# Reading a nanobody's interface with a DNA methyltransferase

The target is a DNA methyltransferase from Alphaproteobacteria, possibly just one domain of it. Its binding site combines a greasy helix-and-strand surface with neighboring loops that carry acidic residues.

Target sequence: MFGFDIIHADPPWGFDNWSEKGEDRNPNQHYDTMPWDQIAALPVGELASGNCALFLWAIDPLLDRAFDVMRAWGFRYVTVAFTWAKLNPSGEGYAMGTGYYTRANPEICLLGVTGKMPRMDAGVRQLVVEPRREHSRKPDRIADDIVRLFGDRPRIELFARTARPGWAAWGNQVDKFEGASS

Starting nanobody: QVQLQESGGGLVMTGGSLRLSCAVSGRNRVALKSAWFRQAPGKEREFVSGMDVLLRATYSADSVKDRFTISRDKTKNTVYLQMNSLKPEDTAVYYCAAEQNAYGKLIGRAESFKYWGQGTQVTVSS

The two are predicted to dock like this:
């Protein structure tokens, strides 16, 4: 059967189309957000082989919905795979985000699985301390750490902005078919 | 690396039906965007029907819209083109195409697809 053993997804989280619009300093500031329920509706589970690990980035205000998305895609939650503690771009000090309550910093990547996914390297660390970059771009080492954790398996990045060697990619641009309707 | 192999072509009478199959094989691969194109002798290759797997969106050329249906079988990793009410002008070599990068990429353009099959002949007689 054709499928991926590893899916790494960084969705452009947004609220319902009719409930809340983008907030000033929240992650929804960048273009082309997708409402979380539309993210959940994508048939991502159809991309998975019988044994597949999902690495799903979440945003704090929609963390509860990230679990719903994971389940809708057909994965059971296992643990937090990575916690990215953001340094300022200079590398000096921890970034201070916005928030309605506490000031935000870390971003969390959830691990879900279907089937069995044994670890191949016991030394991959959950805590990732790296400078933040433009538009919440995740540290490049994460992709390498995933391969260390589970090995050289068929793998895809969803909502990708650029190609990465060794990874299939889906995302970064929407083209429409001219002259057609479905 | 994705490889595509078409089958199911042949000779059929006007008004008949055929189902073309495109087996997708190769390492590490799901076809995220699939399409069928066709080429009649002396003409340019033209779009017939296509799909984006993750958006669950299908598209068809106006000339075949109500007669041809693209579909996918995940378990067999196979893309189909169901061709009904065939006409002599449907006679062509039919090609399967696939792409693994960029969602929403324009499905109606041949340059949107990196991977192509060898083609299967469909001949519709009177």
């Amino acid at each position: 059967m054709f499928g991926f053993d590893i899916i790494h997804a960084d969705p452009p989280w947004g609220f319902d189309n009719w409930s809340e619009k983008g907030e000033d300093r929240n992650p929804n500031q960048h273009y082309d957000t997708m409402p979380w329920d539309q993210i959940a509706a994508l048939p991502v589970g159809e991309l998975a082989s019988g044994n597949c690990a999902l690495f799903l980035w979440a945003i704090d205000p929609l963390l509860d919905r990230a679990f719903d998305v994971m389940r809708a895609w057909g994965f059971r939650y296992v643990t937090v795979a990575f916690t990215w503690a953001k340094l300022n771009p200079s590398g000096e000090g921890y970034a201070m985000g916005t928030g309605y309550y506490t000031r935000a910093n870390p971003e969390i990547c959830l691990l879900g699985v279907t089937g069995k996914m044994p670890r191949m390297d016991a030394g991959v660390r959950q805590l990732v301390v790296e400078p933040r970059r433009e538009h919440s771009r995740k540290p490049d080492r994460i992709a390498d750490d995933i391969v260390r954790l589970f090995g050289d398996r068929p793998r895809i990045e969803l909502f990708a902005r650029t190609a990465r060697p060794g990874w299939a990619a889906w995302g970064n641009q929407v083209d429409k078919f001219e002259g057609a309707s479905s | 690396q994705v490889q595509l192999q078409e089958s199911g072509g042949g000779l059929v009478m006007t008004g008949g039906s055929l189902r073309l199959s495109c087996a997708v094989s190769g390492r590490n691969r799901v076809a995220l965007k699939s399409a069928w194109f066709r080429q009649a002798p002396g003409k340019e290759r033209e779009f017939v029907s296509g799909m984006d797997v993750l958006l669950r969106a299908t598209y068809s050329a106006d000339s075949v819209k109500d007669r041809f249906t693209i579909s996918r079988d995940k378990t067999k990793n196979t893309v189909y083109l169901q061709m009904n009410s065939l006409k002599p002008e449907d006679t062509a070599v039919y090609y399967c195409a696939a792409e693994q990068n960029a969602y929403g990429k324009l499905i109606g353009r041949a340059e949107s697809f990196k991977y192509w099959g060898q083609g299967t002949q469909v001949t519709v007689s009177s």

Every structure and every effect on binding here comes from computation, with no experiment behind it. Numbering runs sequentially along each chain, not by an antibody scheme. Each round makes one substitution in the reference, the best binder so far.

## CDR3 and CDR2 around the target's Trp170

Round 1 tries Tyr103→Val in CDR3, where the tyrosine rests against the target's Gly171 and Val174. Is the variant at least as good as the reference?

Prediction: Yes, it surpasses it by far and becomes the reference. Valine nestles among the target's Ala160, Arg161, Thr162, Ala169 and Trp170, and the binder's Lys33 and Lys74 gain salt bridges to the target's Asp175 and Glu46. A compact, nonpolar side chain probably fits where the ring cannot.

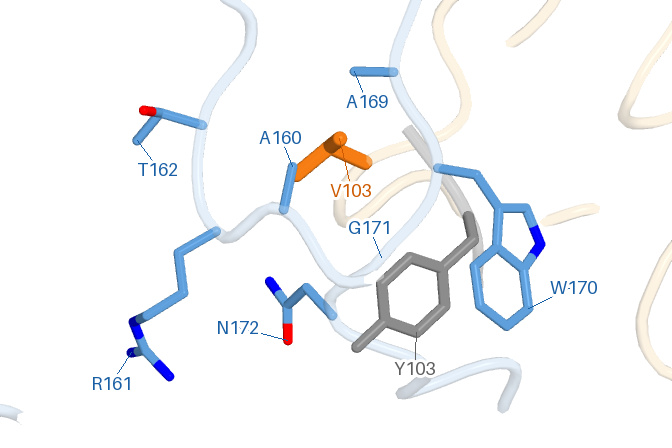
Tyr103→Val near Ala160, Thr162 and Trp170, with the old binder laid onto the new pose: old side chain gray, new one orange, target residues blue. Dashes in these pictures mark polar contacts in a single prediction; a bond that most other predictions lack is treated as absent in the text.

Round 2 tries Asp52→Tyr in CDR2. The aspartate hydrogen-bonds to the target's Trp170 but sits near the like-charged Asp175. Does binding rise, fall or hold?

Prediction: It falls sharply. Tyrosine finds no lasting contact, suggesting that the hydrogen bond and a small side chain matter more than relief from repulsion.

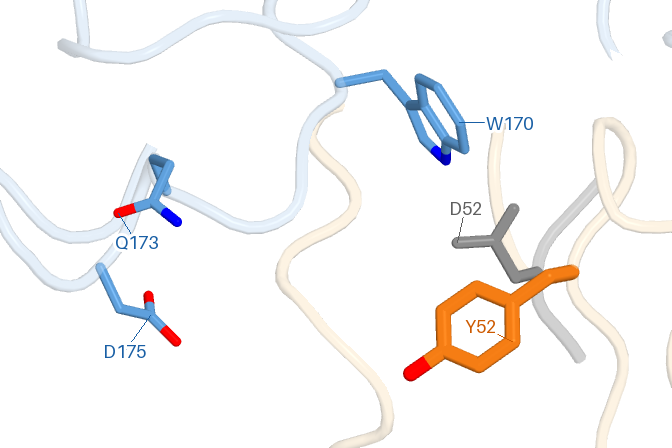
Asp52→Tyr with the target's Trp170, Gln173 and Asp175.

Round 3 tries Leu55→Tyr, at a CDR2 residue that leans on the target's Trp170. Does the binder stick better?

Prediction: No, binding stays roughly where it was, so leucine remains. Tyrosine keeps Trp170 and also reaches the target's Leu42 and Gln173, while the binder's Lys74 loses its salt bridge. There seems to be room for a ring, but no reward.

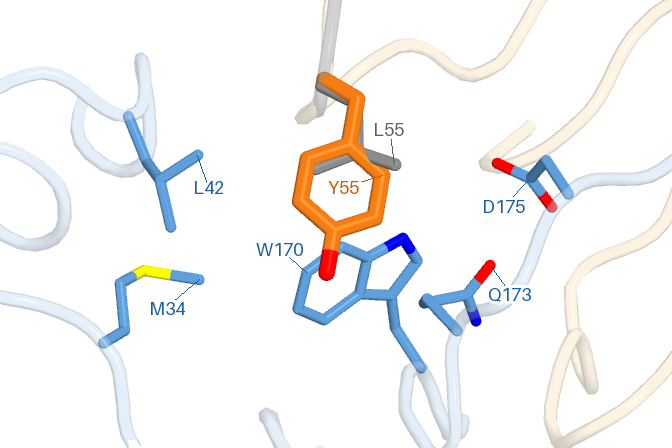
Leu55→Tyr with the target's Leu42, Trp170 and Gln173.

Round 4 tries Val103→Gln, replacing the valine lodged between the target's 160–162 loop and Trp170. Does the variant measure up to the reference?

Prediction: No, it falls far short. Glutamine hydrogen-bonds to the target's Arg161 backbone but gives up Ala160, Ala169 and Trp170. As with tyrosine, a longer, more polar side chain appears to suit this niche poorly.

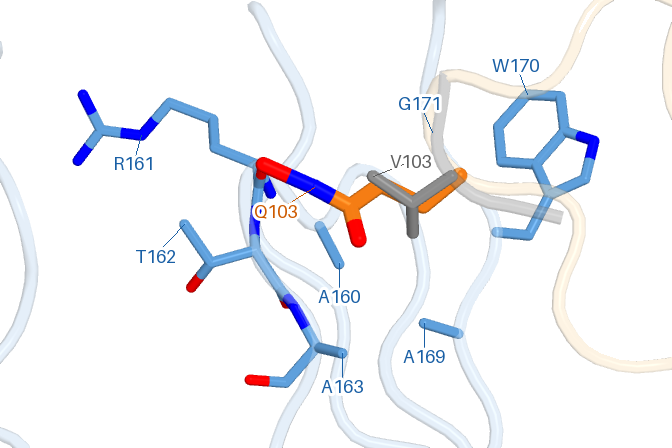
Val103→Gln with the target's Ala160, Arg161, Thr162 and Trp170.

## The target's two ends and its helical patch

Round 5 tries Gly108→Ser in CDR3, where glycine only grazes the target's Phe177, Gly179 and Ala180. Is binding increased, decreased or unchanged?

Prediction: Increased, and the serine is kept. It settles against Ala180, while the binder's Ile107 backbone gains a hydrogen bond to the target's Asp175. Replacing flexible glycine may steady the loop.

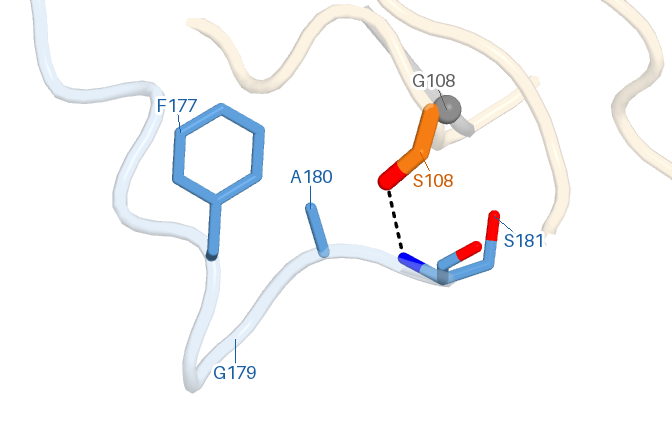
Gly108→Ser with the target's Phe177, Gly179 and Ala180.

Round 6 tries Asn28→Gln in CDR1. The asparagine contacts the target's Phe4 and Pro154 and shares a backbone hydrogen bond with Gly3. Does the longer amide improve the grip?

Prediction: No, binding is about the same, and asparagine stays. Glutamine merely brushes Pro154, so the lost contacts probably contribute little.

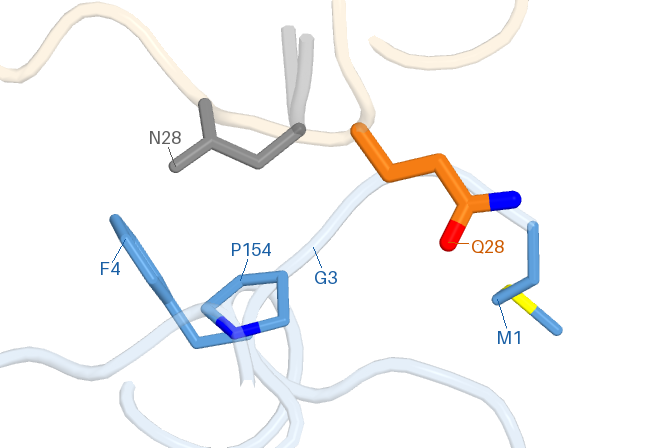
Asn28→Gln with the target's Gly3, Phe4 and Pro154.

Round 7 tries Leu54→Arg in CDR2, where leucine sits among the target's Pro43, Val44, Leu47 and Trp170. Is the variant a match for the reference?

Prediction: No, it is far worse. The modelled complex is too uncertain to read contacts from, but putting a charge into such a greasy patch is likely to be costly.

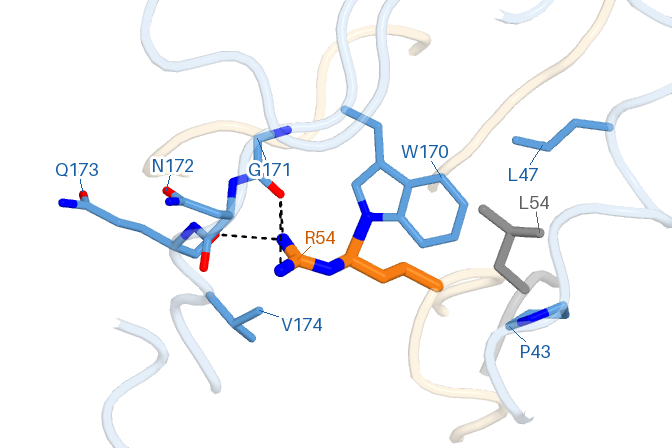
Leu54→Arg with the target's Pro43, Leu47 and Trp170.

Round 8 tries Arg29→Pro, at a CDR1 residue lying against the target's Phe2. Does binding go up, go down or stay level?

Prediction: It goes up, and this variant becomes the reference. Proline touches the same Phe2, so contacts do not explain the gain. Its ring may stiffen CDR1 in a useful shape.

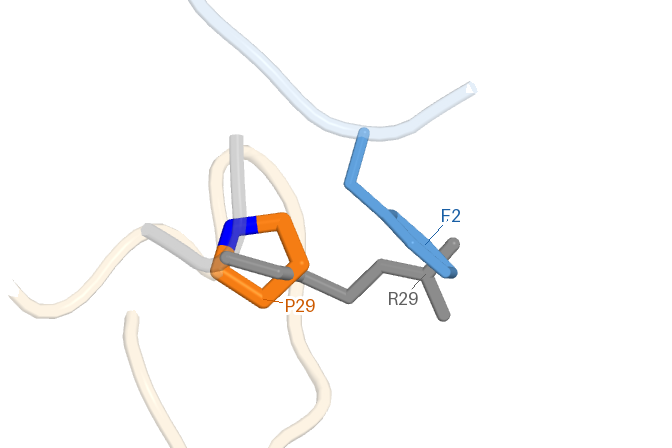
Arg29→Pro with the target's Phe2.

## The target's Trp170 to Glu178 stretch

Round 9 tries Asp52→Tyr with Ser108 and Pro29 now in the binder. The aspartate still hydrogen-bonds to the target's Trp170. Does tyrosine help in this setting?

Prediction: No, it makes binding much worse. No reliable placement of the binder emerges, so the lost hydrogen bond is only a plausible cause.

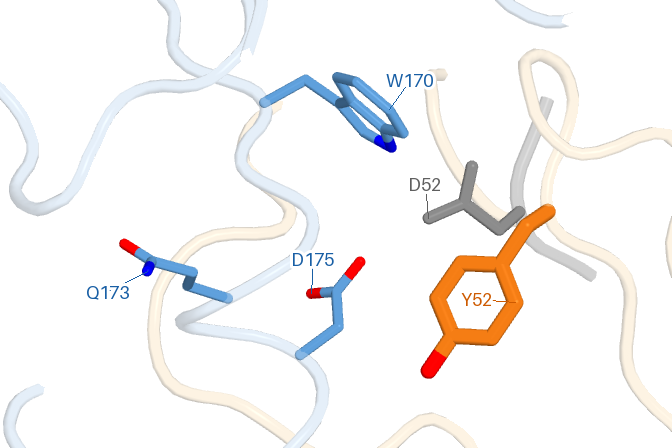
Asp52→Tyr with the target's Trp170, Gln173 and Asp175.

Round 10 tries Leu106→Tyr in CDR3, where leucine rests on the target's Val174. Does the variant at least equal the reference?

Prediction: Yes, it roughly matches it, though leucine is retained. Tyrosine also lies against Val174, and its extra bulk finds no new partner.

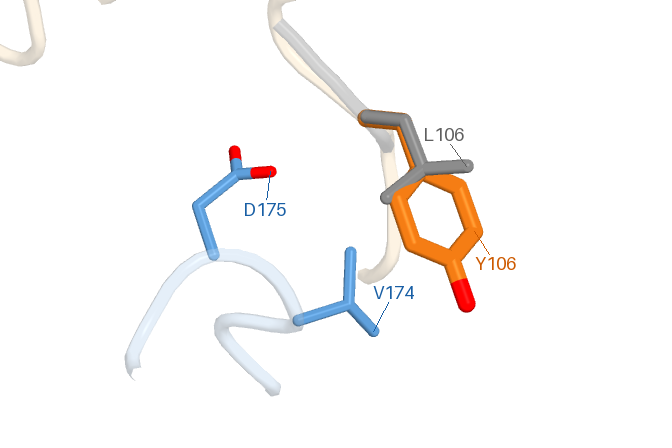
Leu106→Tyr with the target's Val174 and Asp175.

Round 11 tries Leu106→Arg, changing that same neighbor of the target's Val174. Is binding stronger, weaker or unchanged?

Prediction: Stronger, and arginine is carried forward. It preserves the Val174 contact, and the binder's Leu32 picks up the target's Phe4. Arginine's long stem can stand in for leucine, and its charge may suit the acidic surroundings, although it forms no salt bridge in the model.

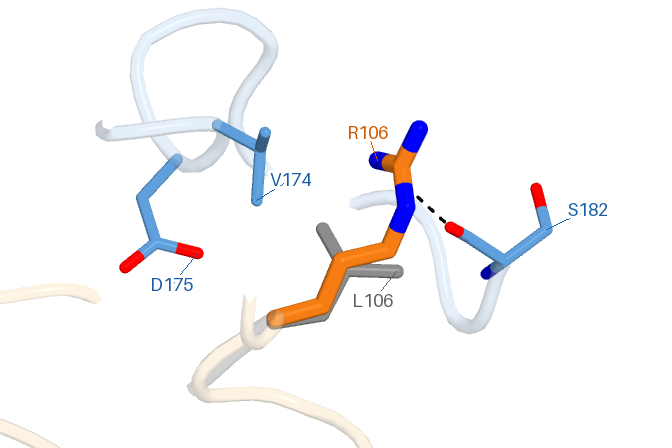
Leu106→Arg with the target's Val174 and Asp175.

Round 12 tries Asp52→Tyr alongside the binder's new Arg106. Here the aspartate both rests against and hydrogen-bonds to the target's Trp170, with Asp175 close by. Does binding improve?

Prediction: No, it worsens greatly. Tyrosine contacts Asp175 instead of Trp170, and the binder's Lys33 loses a hydrogen bond to the target's Gln173. The same result in three backgrounds suggests the ring cannot fill aspartate's role.

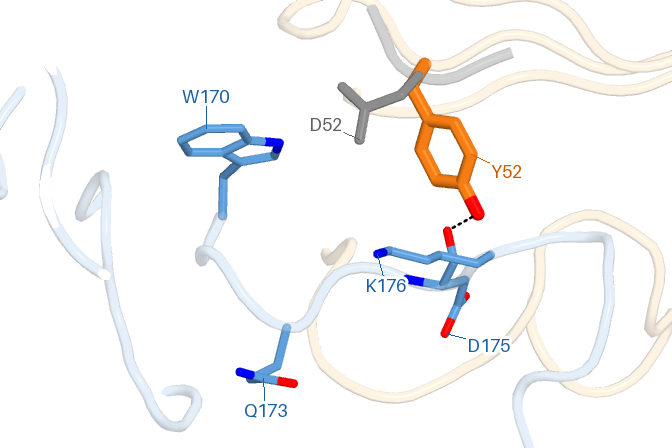
Asp52→Tyr with the target's Trp170, Gln173, Asp175 and Lys176.

## CDR3's polar side chains

Round 13 tries Lys105→Ala, at a lysine that only skims the target's Val174 and Asp175. Does the variant hold its own against the reference?

Prediction: No, it falls short. Alanine skims the same residues, while the binder's Asp52 fits less closely against the target's Trp170. Lysine may contribute through longer-range attraction to the acidic loop.

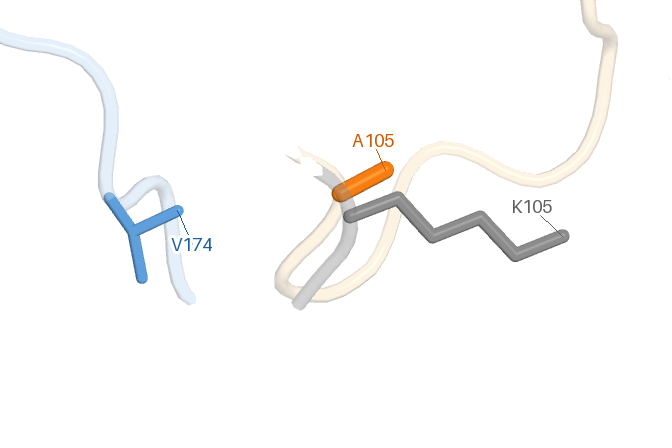
Lys105→Ala with the target's Val174.

Round 14 tries Lys105→Glu, reversing the charge at that light contact with the target's Val174 and Asp175. Does binding increase, decrease or stay put?

Prediction: It decreases steeply. Glutamate holds no stable contact, and the binder's Lys33 loses its links to the target's Gln173 and Asp175. Positive beats neutral and negative fares worst, which fits an electrostatic explanation.

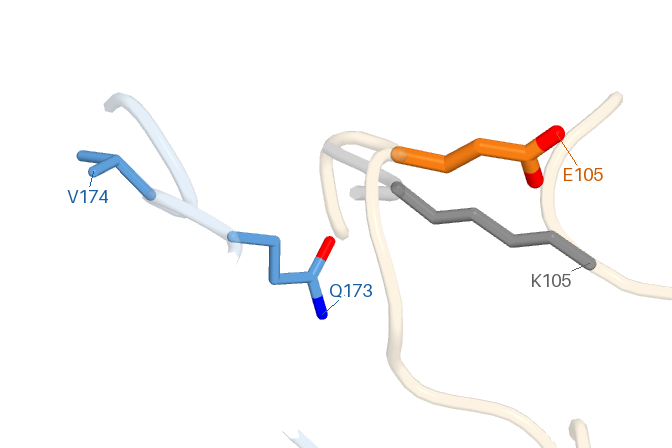
Lys105→Glu with the target's Gln173 and Val174.

Round 15 tries Arg106→Asn, replacing the arginine that lies along the target's Val174. Does the binder hold on more tightly?

Prediction: No, binding weakens. Asparagine hydrogen-bonds to the target's Glu178 but leaves Val174. Leucine, tyrosine and arginine all reach that valine, so this short, neutral amide probably lacks both the nonpolar surface and the helpful charge.

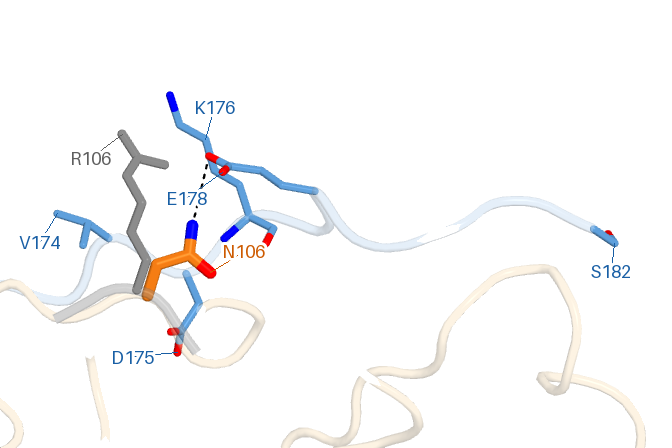
Arg106→Asn with the target's Val174, Asp175 and Glu178.

Round 16 tries Asn101→Asp, where the asparagine hydrogen-bonds to the backbone of the target's Ala169. Is the variant as good as the reference?

Prediction: No, it does worse. Aspartate loses that bond and only brushes the target's Ala163, Trp167, Ala168 and Ala169. Asparagine likely donates to a backbone carbonyl, which a carboxylate cannot do.

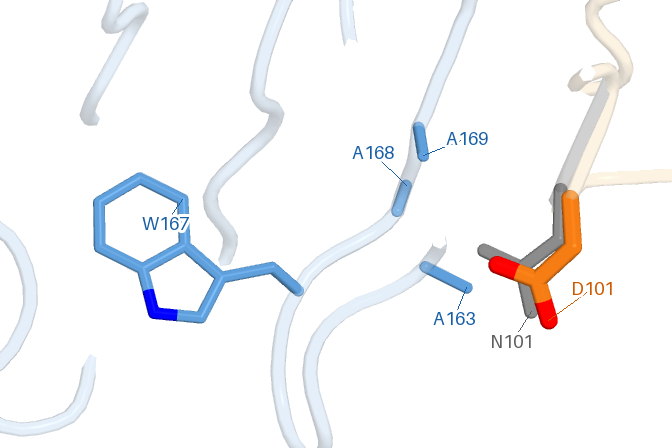
Asn101→Asp with the target's Trp167, Ala168 and Ala169.

## The whole interface

The best design is the round 11 variant, which combines Arg29→Pro, Tyr103→Val, Leu106→Arg and Gly108→Ser. It is predicted to bind far better than the starting nanobody, and its interface is modelled with confidence.

Final nanobody: QVQLQESGGGLVMTGGSLRLSCAVSGRNPVALKSAWFRQAPGKEREFVSGMDVLLRATYSADSVKDRFTISRDKTKNTVYLQMNSLKPEDTAVYYCAAEQNAVGKRISRAESFKYWGQGTQVTVSS

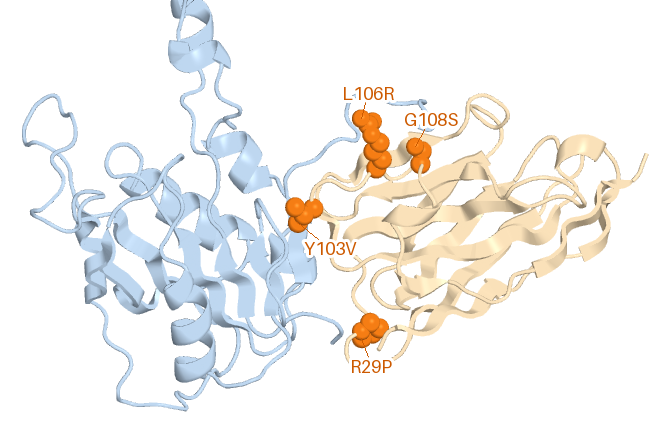
The final complex, with the target pale blue, the binder pale orange and side chains that differ from the start as orange spheres.

The predictions favor a nonpolar grip around the target's Trp170. The binder's Leu32 and Leu54 cover the patch it forms with Leu47, while a compact valine at binder position 103 fills the niche by the target's Ala160 and Ala169. Polar contacts complete the fit: the binder's Asp52 bonds to Trp170, its Asn101 and CDR3 backbone bond along the target's 169–175 stretch, and its Lys33 and Arg56 pair with the target's Asp175 and Glu46.

In the binder, the models also prefer positive charge at 105, a long, positive side chain at 106, proline at 29 and serine over glycine at 108. Positions 28 and 55 tolerate the changes tried. The choices predicted to cost binding are tyrosine at 52, arginine at 54, tyrosine or glutamine at 103, alanine at 105, asparagine at 106, and an acidic residue at 101 or 105.